Client: The target is a flavodoxin domain-containing protein from Bacillota.

Target sequence: MVIVYKSNSGYTKEYAKLLSDALDVPAYSIDYLPEVHKGKDILFLGWVFAGSVVGYKKAAKLCNVRCVCAVGMGPPMSELVPGFRAKMSIPAGVEVFYLQGGFDINKLKGPMKLIMKIKVKEIAGRFAGKTDLSPEEQATLNMTSVGDSCVSLENLAPVIDWYKKN

Starting binder: GRYSDDEVEAMEDMLKMLFKVITPEEFMAEARPYATSDSPYNREFYRRVNAAYQAAVDNGASEDDVKAAIIDAFVAVVSQ

The two are predicted to dock like this:
């Protein structure tokens, strides 16, 4: 089994590298996947955008996806994984994990950056003048700030445990 | 293309969600700096999206139809 990833601003690639080193398994970008690995079992990492796990559909067409790691900006919440399963029609036999990465608007380019700038402004406006934010509201607002990466080997522990048992 | 099919679909979905809470004019205001971007791709992106916006406005399209015109042009550019 090999690791295959689709990354945008680099957080998904960082997780793929950490996991590759921890498991001693090679990792490839889906955009440069060697032919020998097509049709094989993979662990896929994709980045979360608009509730979708970007790259999953291509990975599922090219390979037998055994596990999906969805890399997103915000903290883990119990509704995220069920949402990804539904949105992407991920089969029940495929294990799905959520990993918090990060957000840095300066790592984005072009039309993708435009969309994210507008989303950031919408979130800021949504909470403007509000004095008592819930923990969930504060987490949403904090997601839109450039901050330290949450990429860590600790966050990968459930994925590593799954790999060793499967 | 510059973006995979998954990326294009996700951008389209996000843009549709944003248009539930922003106007076409607010979108175009945020896009305007792309007109003078150092990137030829970004300049062409803006030209095509702005042309679709202006044509829809000039034709007296409803706000929903102006939004649709922007989305269609956006998707067409990022799908190339």
């Amino acid at each position: 089994m090999v690791i295959v990833y689709k990354s945008n601003s680099g957080y998904t690639k960082e997780y793929a590298k950490l996991l590759s080193d921890a498991l001693d398994v090679p990792a490839y970008s889906i955009d440069y996947l060697p032919e020998v690995h097509k049709g094989k079992d993979i662990l896929f990492l994709g980045w979360v955008f608009a509730g979708s796990v970007v790259g999953y559909k291509k990975a599922a067409k090219l390979c037998n996806v055994r596990c999906v790691c969805a890399v997103g900006m915000g903290p883990p919440m119990s509704e995220l994984v069920p949402g990804f399963r539904a949105k992407m029609s991920i089969p029940a036999g495929v294990e799905v994990f959520y990993l918090q990465g990060g957000f840095d608007i300066n790592k984005l380019k072009g039309p993708m950056k435009l969309i994210m700038k507008i989303k950031v402004k919408e979130i800021a406006g949504r909470f403007a003048g509000k004095t008592d934010l819930s923990p969930e509201e504060q987490a949403t607002l904090n997601m839109t700030s450039v901050g330290d990466s949450c990429v860590s080997l600790e966050n990968l522990a459930p994925v590593i445990d799954w790999y060793k048992k499967n | 293309g510059r973006y995979s099919d998954d990326e294009v679909e996700a951008m389209e979905d996000m843009l549709k969600m944003l248009f539930k809470v922003i106007t076409p004019e607010e979108f175009m205001a945020e896009a305007r700096p792309y007109a003078t971007s150092d990137s030829p791709y970004n300049r062409e992106f803006y030209r095509r999206v702005n042309a679709a916006y202006q044509a829809a406005v000039d034709n007296g399209a409803s706000e929903d139809d102006v939004k649709a015109a922007i989305i269609d042009a956006f998707v067409a550019v990022v799908s190339q």

Consultant: All structures and effects on binding here are computed by a model, not measured.

Client: What does V78I, in the binder's fourth helix, do?

Consultant: It is predicted to be harmless, with no real gain. Valine and the slightly larger isoleucine both rest against target P111, and the extra carbon finds no new partner. The parent sequence keeps V78.

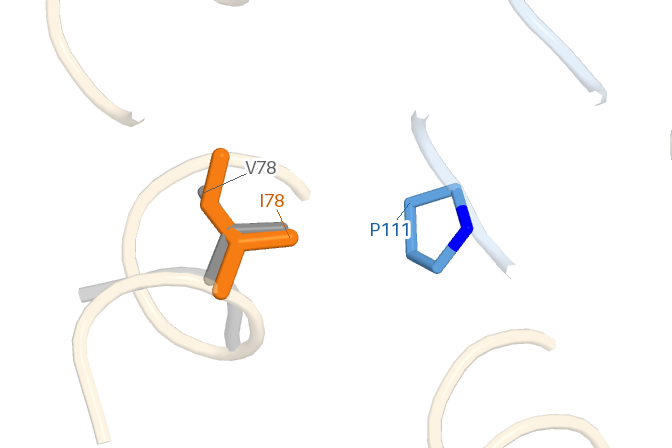
V78I beside target P111, with the old side chain gray, the new one orange and the target blue. These views use one predicted model apiece and draw its polar contacts as dashes; the discussion ignores those that don't recur across predictions.

Client: And D6Q, in the first helix?

Consultant: That mutation is predicted to be harmful. Binder D6 touches target V54 and G55 and hydrogen-bonds to the G55 backbone. Glutamine keeps that bond and adds one to the V53 backbone, but stops packing against G55, while binder M17 leaves target A50. The added bond may not make up for the lost negative charge.

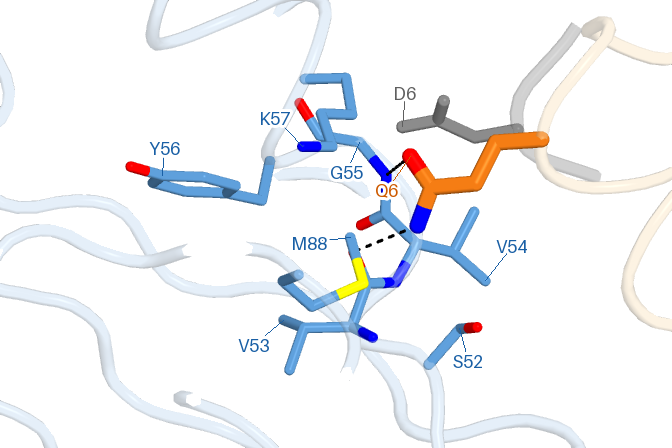
D6Q with target V53, V54, G55 and K57.

Client: What about A10L, a turn further along?

Consultant: The prediction is that it is harmful. Binder A10 lies against target F49, and leucine also reaches W47 and V54. Contacts appear elsewhere too, so the contacts alone don't explain the result. Perhaps the bulk disturbs how the helix sits.

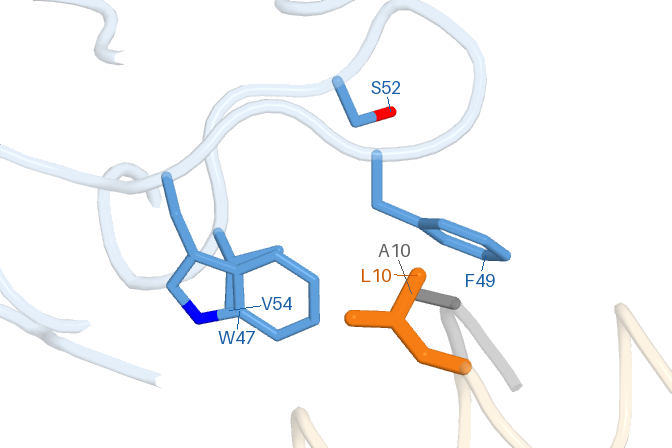
A10L with target W47, F49 and V54.

Client: Suppose that position is polar, as in A10N?

Consultant: This variant is also predicted to be harmful. Asparagine keeps the contact with target F49, bonds to its backbone and touches A50. However, binder D6 loses its bond to target G55, and binder M17 its contact with A50. Both replacements suggest that there is little room beyond alanine.

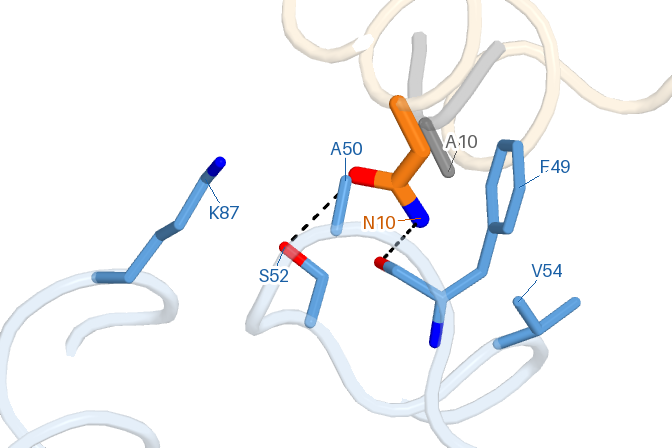
A10N with target F49, A50 and S52.

Client: How does V21I fare, at the end of that helix?

Consultant: It is predicted to be harmless, leaving things about level. Either side chain leans on target E122, so the added bulk seems to offer nothing. V21 stays.

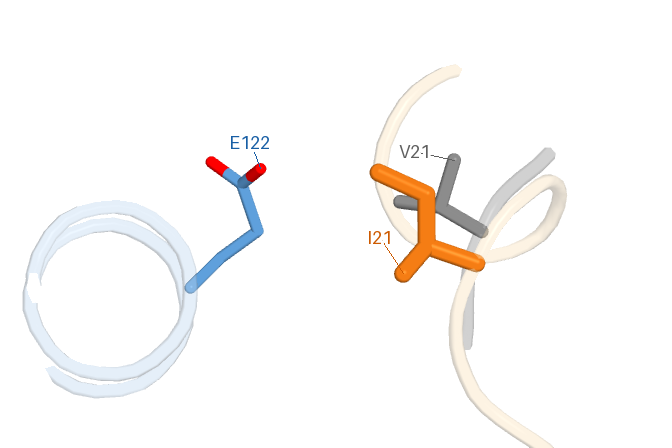
V21I beside target E122.

Client: What happens with D6P?

Consultant: Proline here is predicted to be harmful. Aspartate's contacts with target V54 and G55 vanish, with nothing stable in their place, and binder E9 loses its salt bridge to target K57. Proline has neither a charge nor a side chain able to hydrogen-bond, which probably loosens this end of the helix.

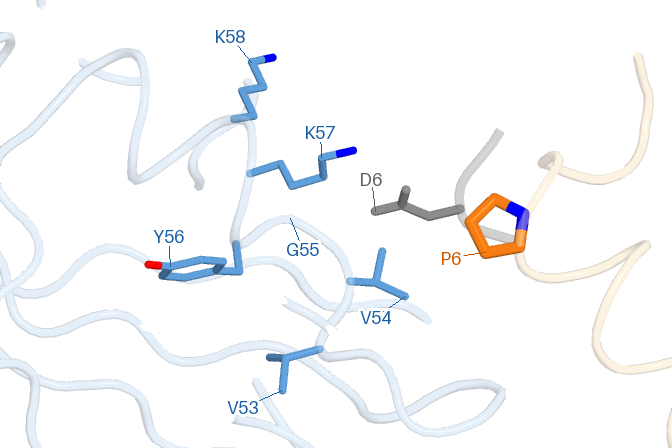
D6P with the target stretch from V53 to K58.

Client: And S4D, in the loop before the first helix?

Consultant: This one is predicted to be helpful. Serine only grazes target K6, whereas aspartate forms a salt bridge with it. That attraction apparently outweighs the nearby negative charge of target D31 and the loss of packing by binder M11 and M17 against target F49 and A50, respectively. S4D joins the parent sequence.

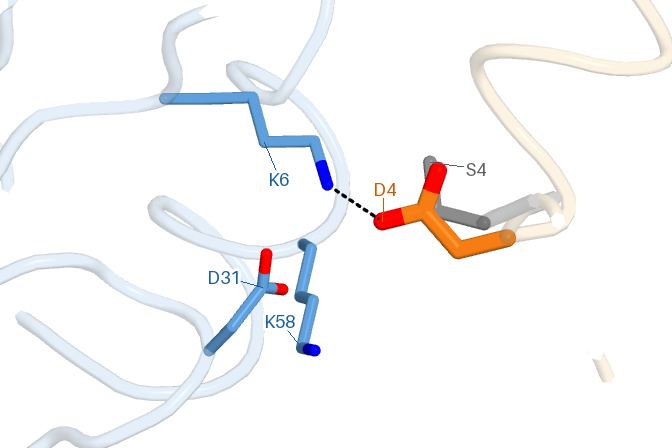
S4D with target K6, D31 and K58.

Client: What does M11Y do in the first helix of that new parent?

Consultant: It is predicted to be harmful. Binder M11 nestles against target M112 and I115. Tyrosine keeps those contacts and adds F49 and P111, so lost packing isn't the explanation. A flexible methionine may simply fit this hydrophobic patch better than a rigid ring with a polar tip.

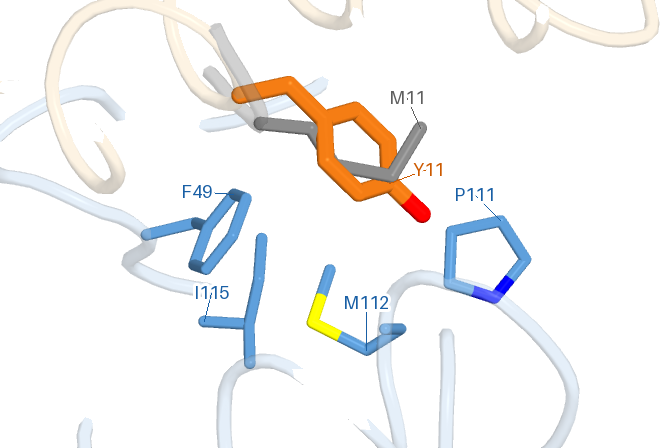
M11Y with target F49, P111, M112 and I115.

Client: How about D13Q, in the same helix?

Consultant: A harmful effect is predicted. Binder D13 forms a salt bridge with target K87, while neutral glutamine only brushes K87 and A50. Binder D6 also loses a bond to the backbone of target K57. The charge pair is probably what makes aspartate worth keeping.

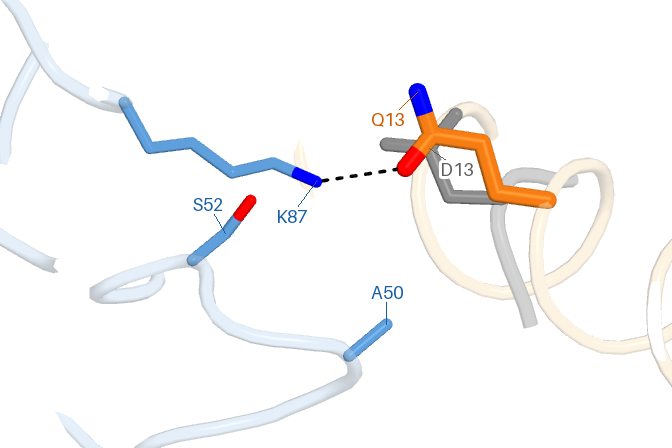
D13Q with target A50, S52 and K87.

Client: What if the binder carries D6L?

Consultant: That is predicted to be very harmful. In this parent, D6 hydrogen-bonds to the backbone of target G55 and K57. Leucine touches G55 and K58, but its side chain cannot make such bonds. It likely covers polar backbone without satisfying it, and it offers the lysines no opposite charge.

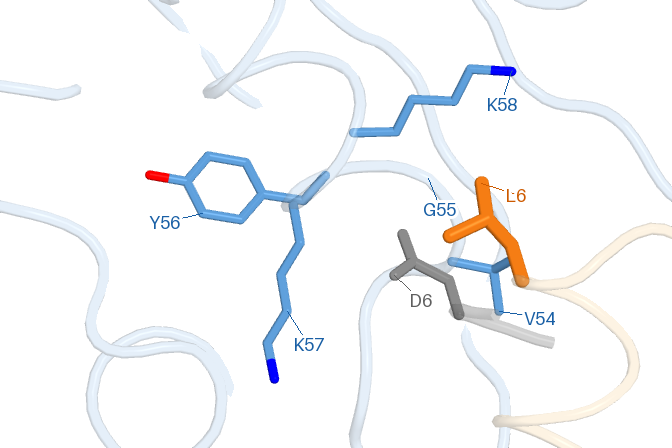
D6L with target G55, K57 and K58.

Client: And D4N, back in the loop?

Consultant: It too is predicted to be strongly harmful. The salt bridge to target K6 goes, leaving only glancing contact with K6 and D31, and binder I22 slips off target I118. Asparagine has nearly the shape of aspartate, which points to charge as the useful feature. D4 stays.

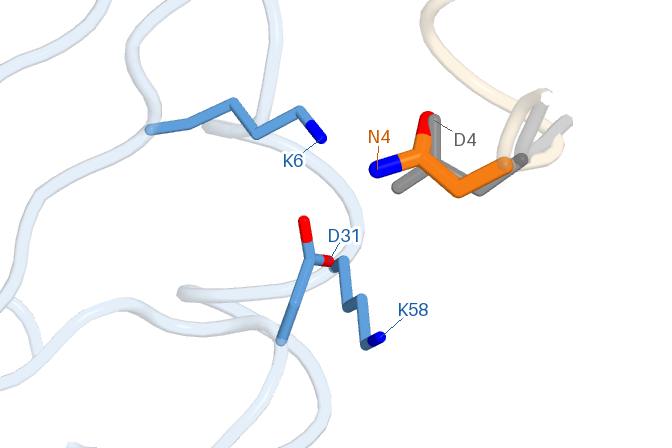
D4N with target K6, D31 and K58.

Client: What comes of M17Q, in the first helix?

Consultant: The mutation is predicted to be helpful, and it enters the parent sequence. Both methionine and glutamine hardly reach target A50, so the contacts don't account for the gain. Possibly a polar, helix-friendly residue suits the edge of the interface better than a hydrophobic one with little to cover.

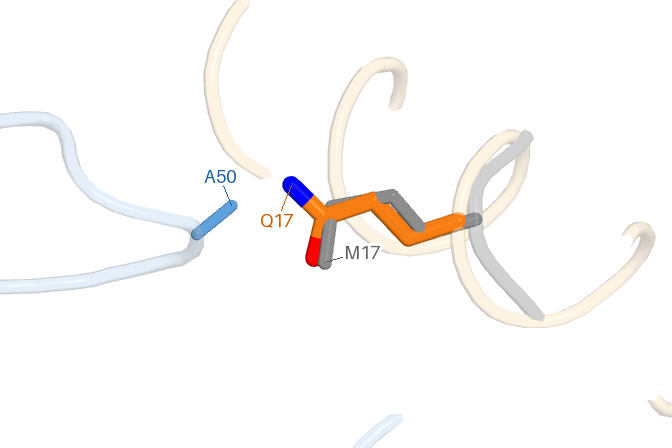
M17Q beside target A50.

Client: How does E7Q, earlier in that helix, turn out?

Consultant: The prediction is that it is markedly harmful. Binder E7 lies against target K6 and forms a salt bridge with it. Glutamine gives up both interactions and touches target V54 instead. As at binder position 4, a similar shape seems unable to stand in for the charge facing K6.

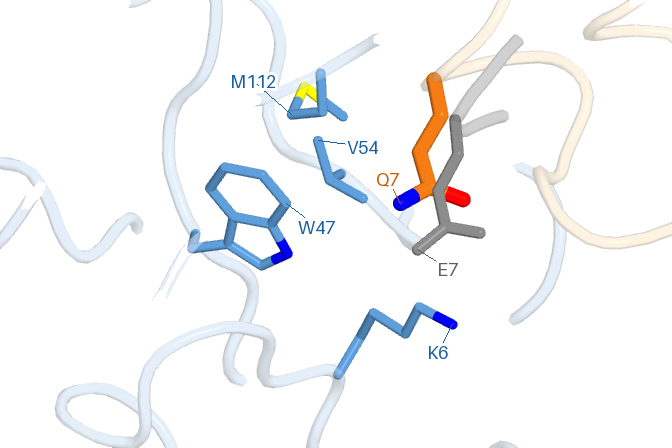
E7Q with target K6, W47 and V54.

Client: What about D6E?

Consultant: This variant is predicted to be helpful and becomes the parent sequence. Just before the mutation, binder D6 bonds to the backbone of target G55 and K58 and touches G55. Glutamate keeps these contacts, adds bonds to the backbone of Y56 and K57, and rests against K57. Unlike glutamine, proline or leucine, it retains the negative charge, and its extra length probably places that charge better among the backbone NH groups at the start of the target helix.

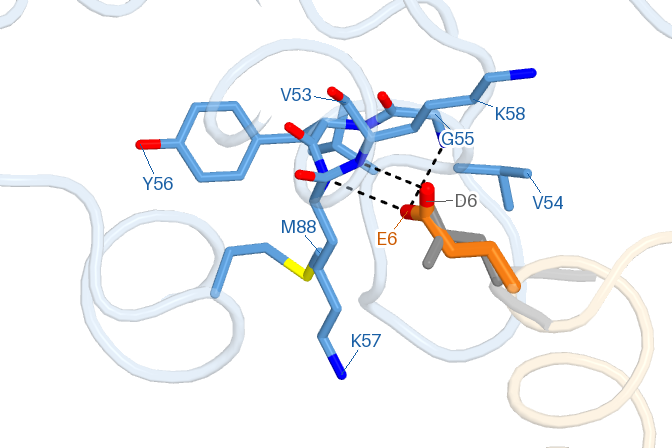
D6E with target G55, Y56, K57 and K58.

Client: And A10E on that parent?

Consultant: Glutamate there is predicted to be severely harmful. It keeps alanine's contact with target F49 and gains a hydrogen bond to S52, but binder E6 loses its bonds to target Y56 and K57 and its packing against K57. As with leucine and asparagine, a larger residue may shift the helix. A10 stays.

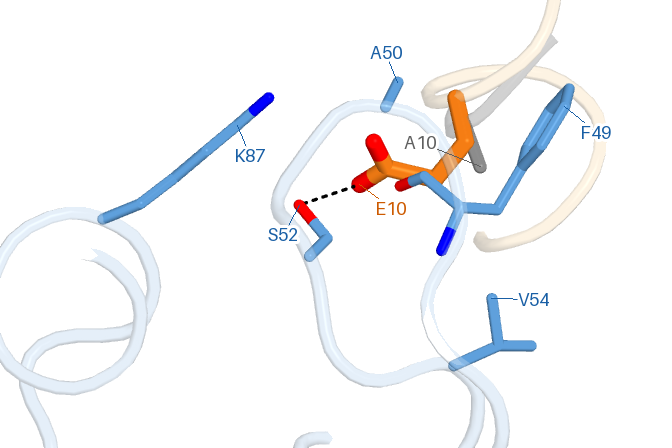
A10E with target F49, A50 and S52.

Client: Which design comes out best overall?

Consultant: The one carrying S4D, D6E and M17Q, which is predicted to bind far better than the starting binder, with a confidently modelled interface.

Final binder: GRYDDEEVEAMEDMLKQLFKVITPEEFMAEARPYATSDSPYNREFYRRVNAAYQAAVDNGASEDDVKAAIIDAFVAVVSQ

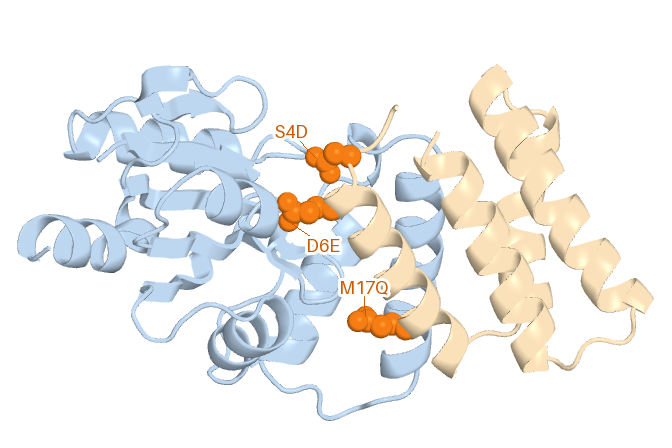
The final complex, with the target pale blue, the binder pale orange and the side chains from S4D, D6E and M17Q as orange spheres.

Client: So what does this target want from a binder?

Consultant: The predictions favor well-placed acidic side chains in and just before the first helix: binder D4 and E7 facing target K6, E6 against the target backbone from G55 to K58, and D13 facing target K87. They also favor a small alanine at binder position 10 against target F49, a flexible methionine at 11 against target M112 and I115, and a polar glutamine at 17.

The modelled interface also rests on hydrophobic packing. Binder M14, L18, I22, F27, Y34, Y41, F45, F74 and V78 cover the target helix bearing P111, L114, I115 and I118, while binder E9 and E30 pair with target K57 and K121. Of these, only V78 is varied, so the roles of the others are inferred from the structure.

The predictions argue against removing the charge at binder positions 4, 6, 7 or 13, enlarging position 10, or putting tyrosine at 11, even when the change adds contacts.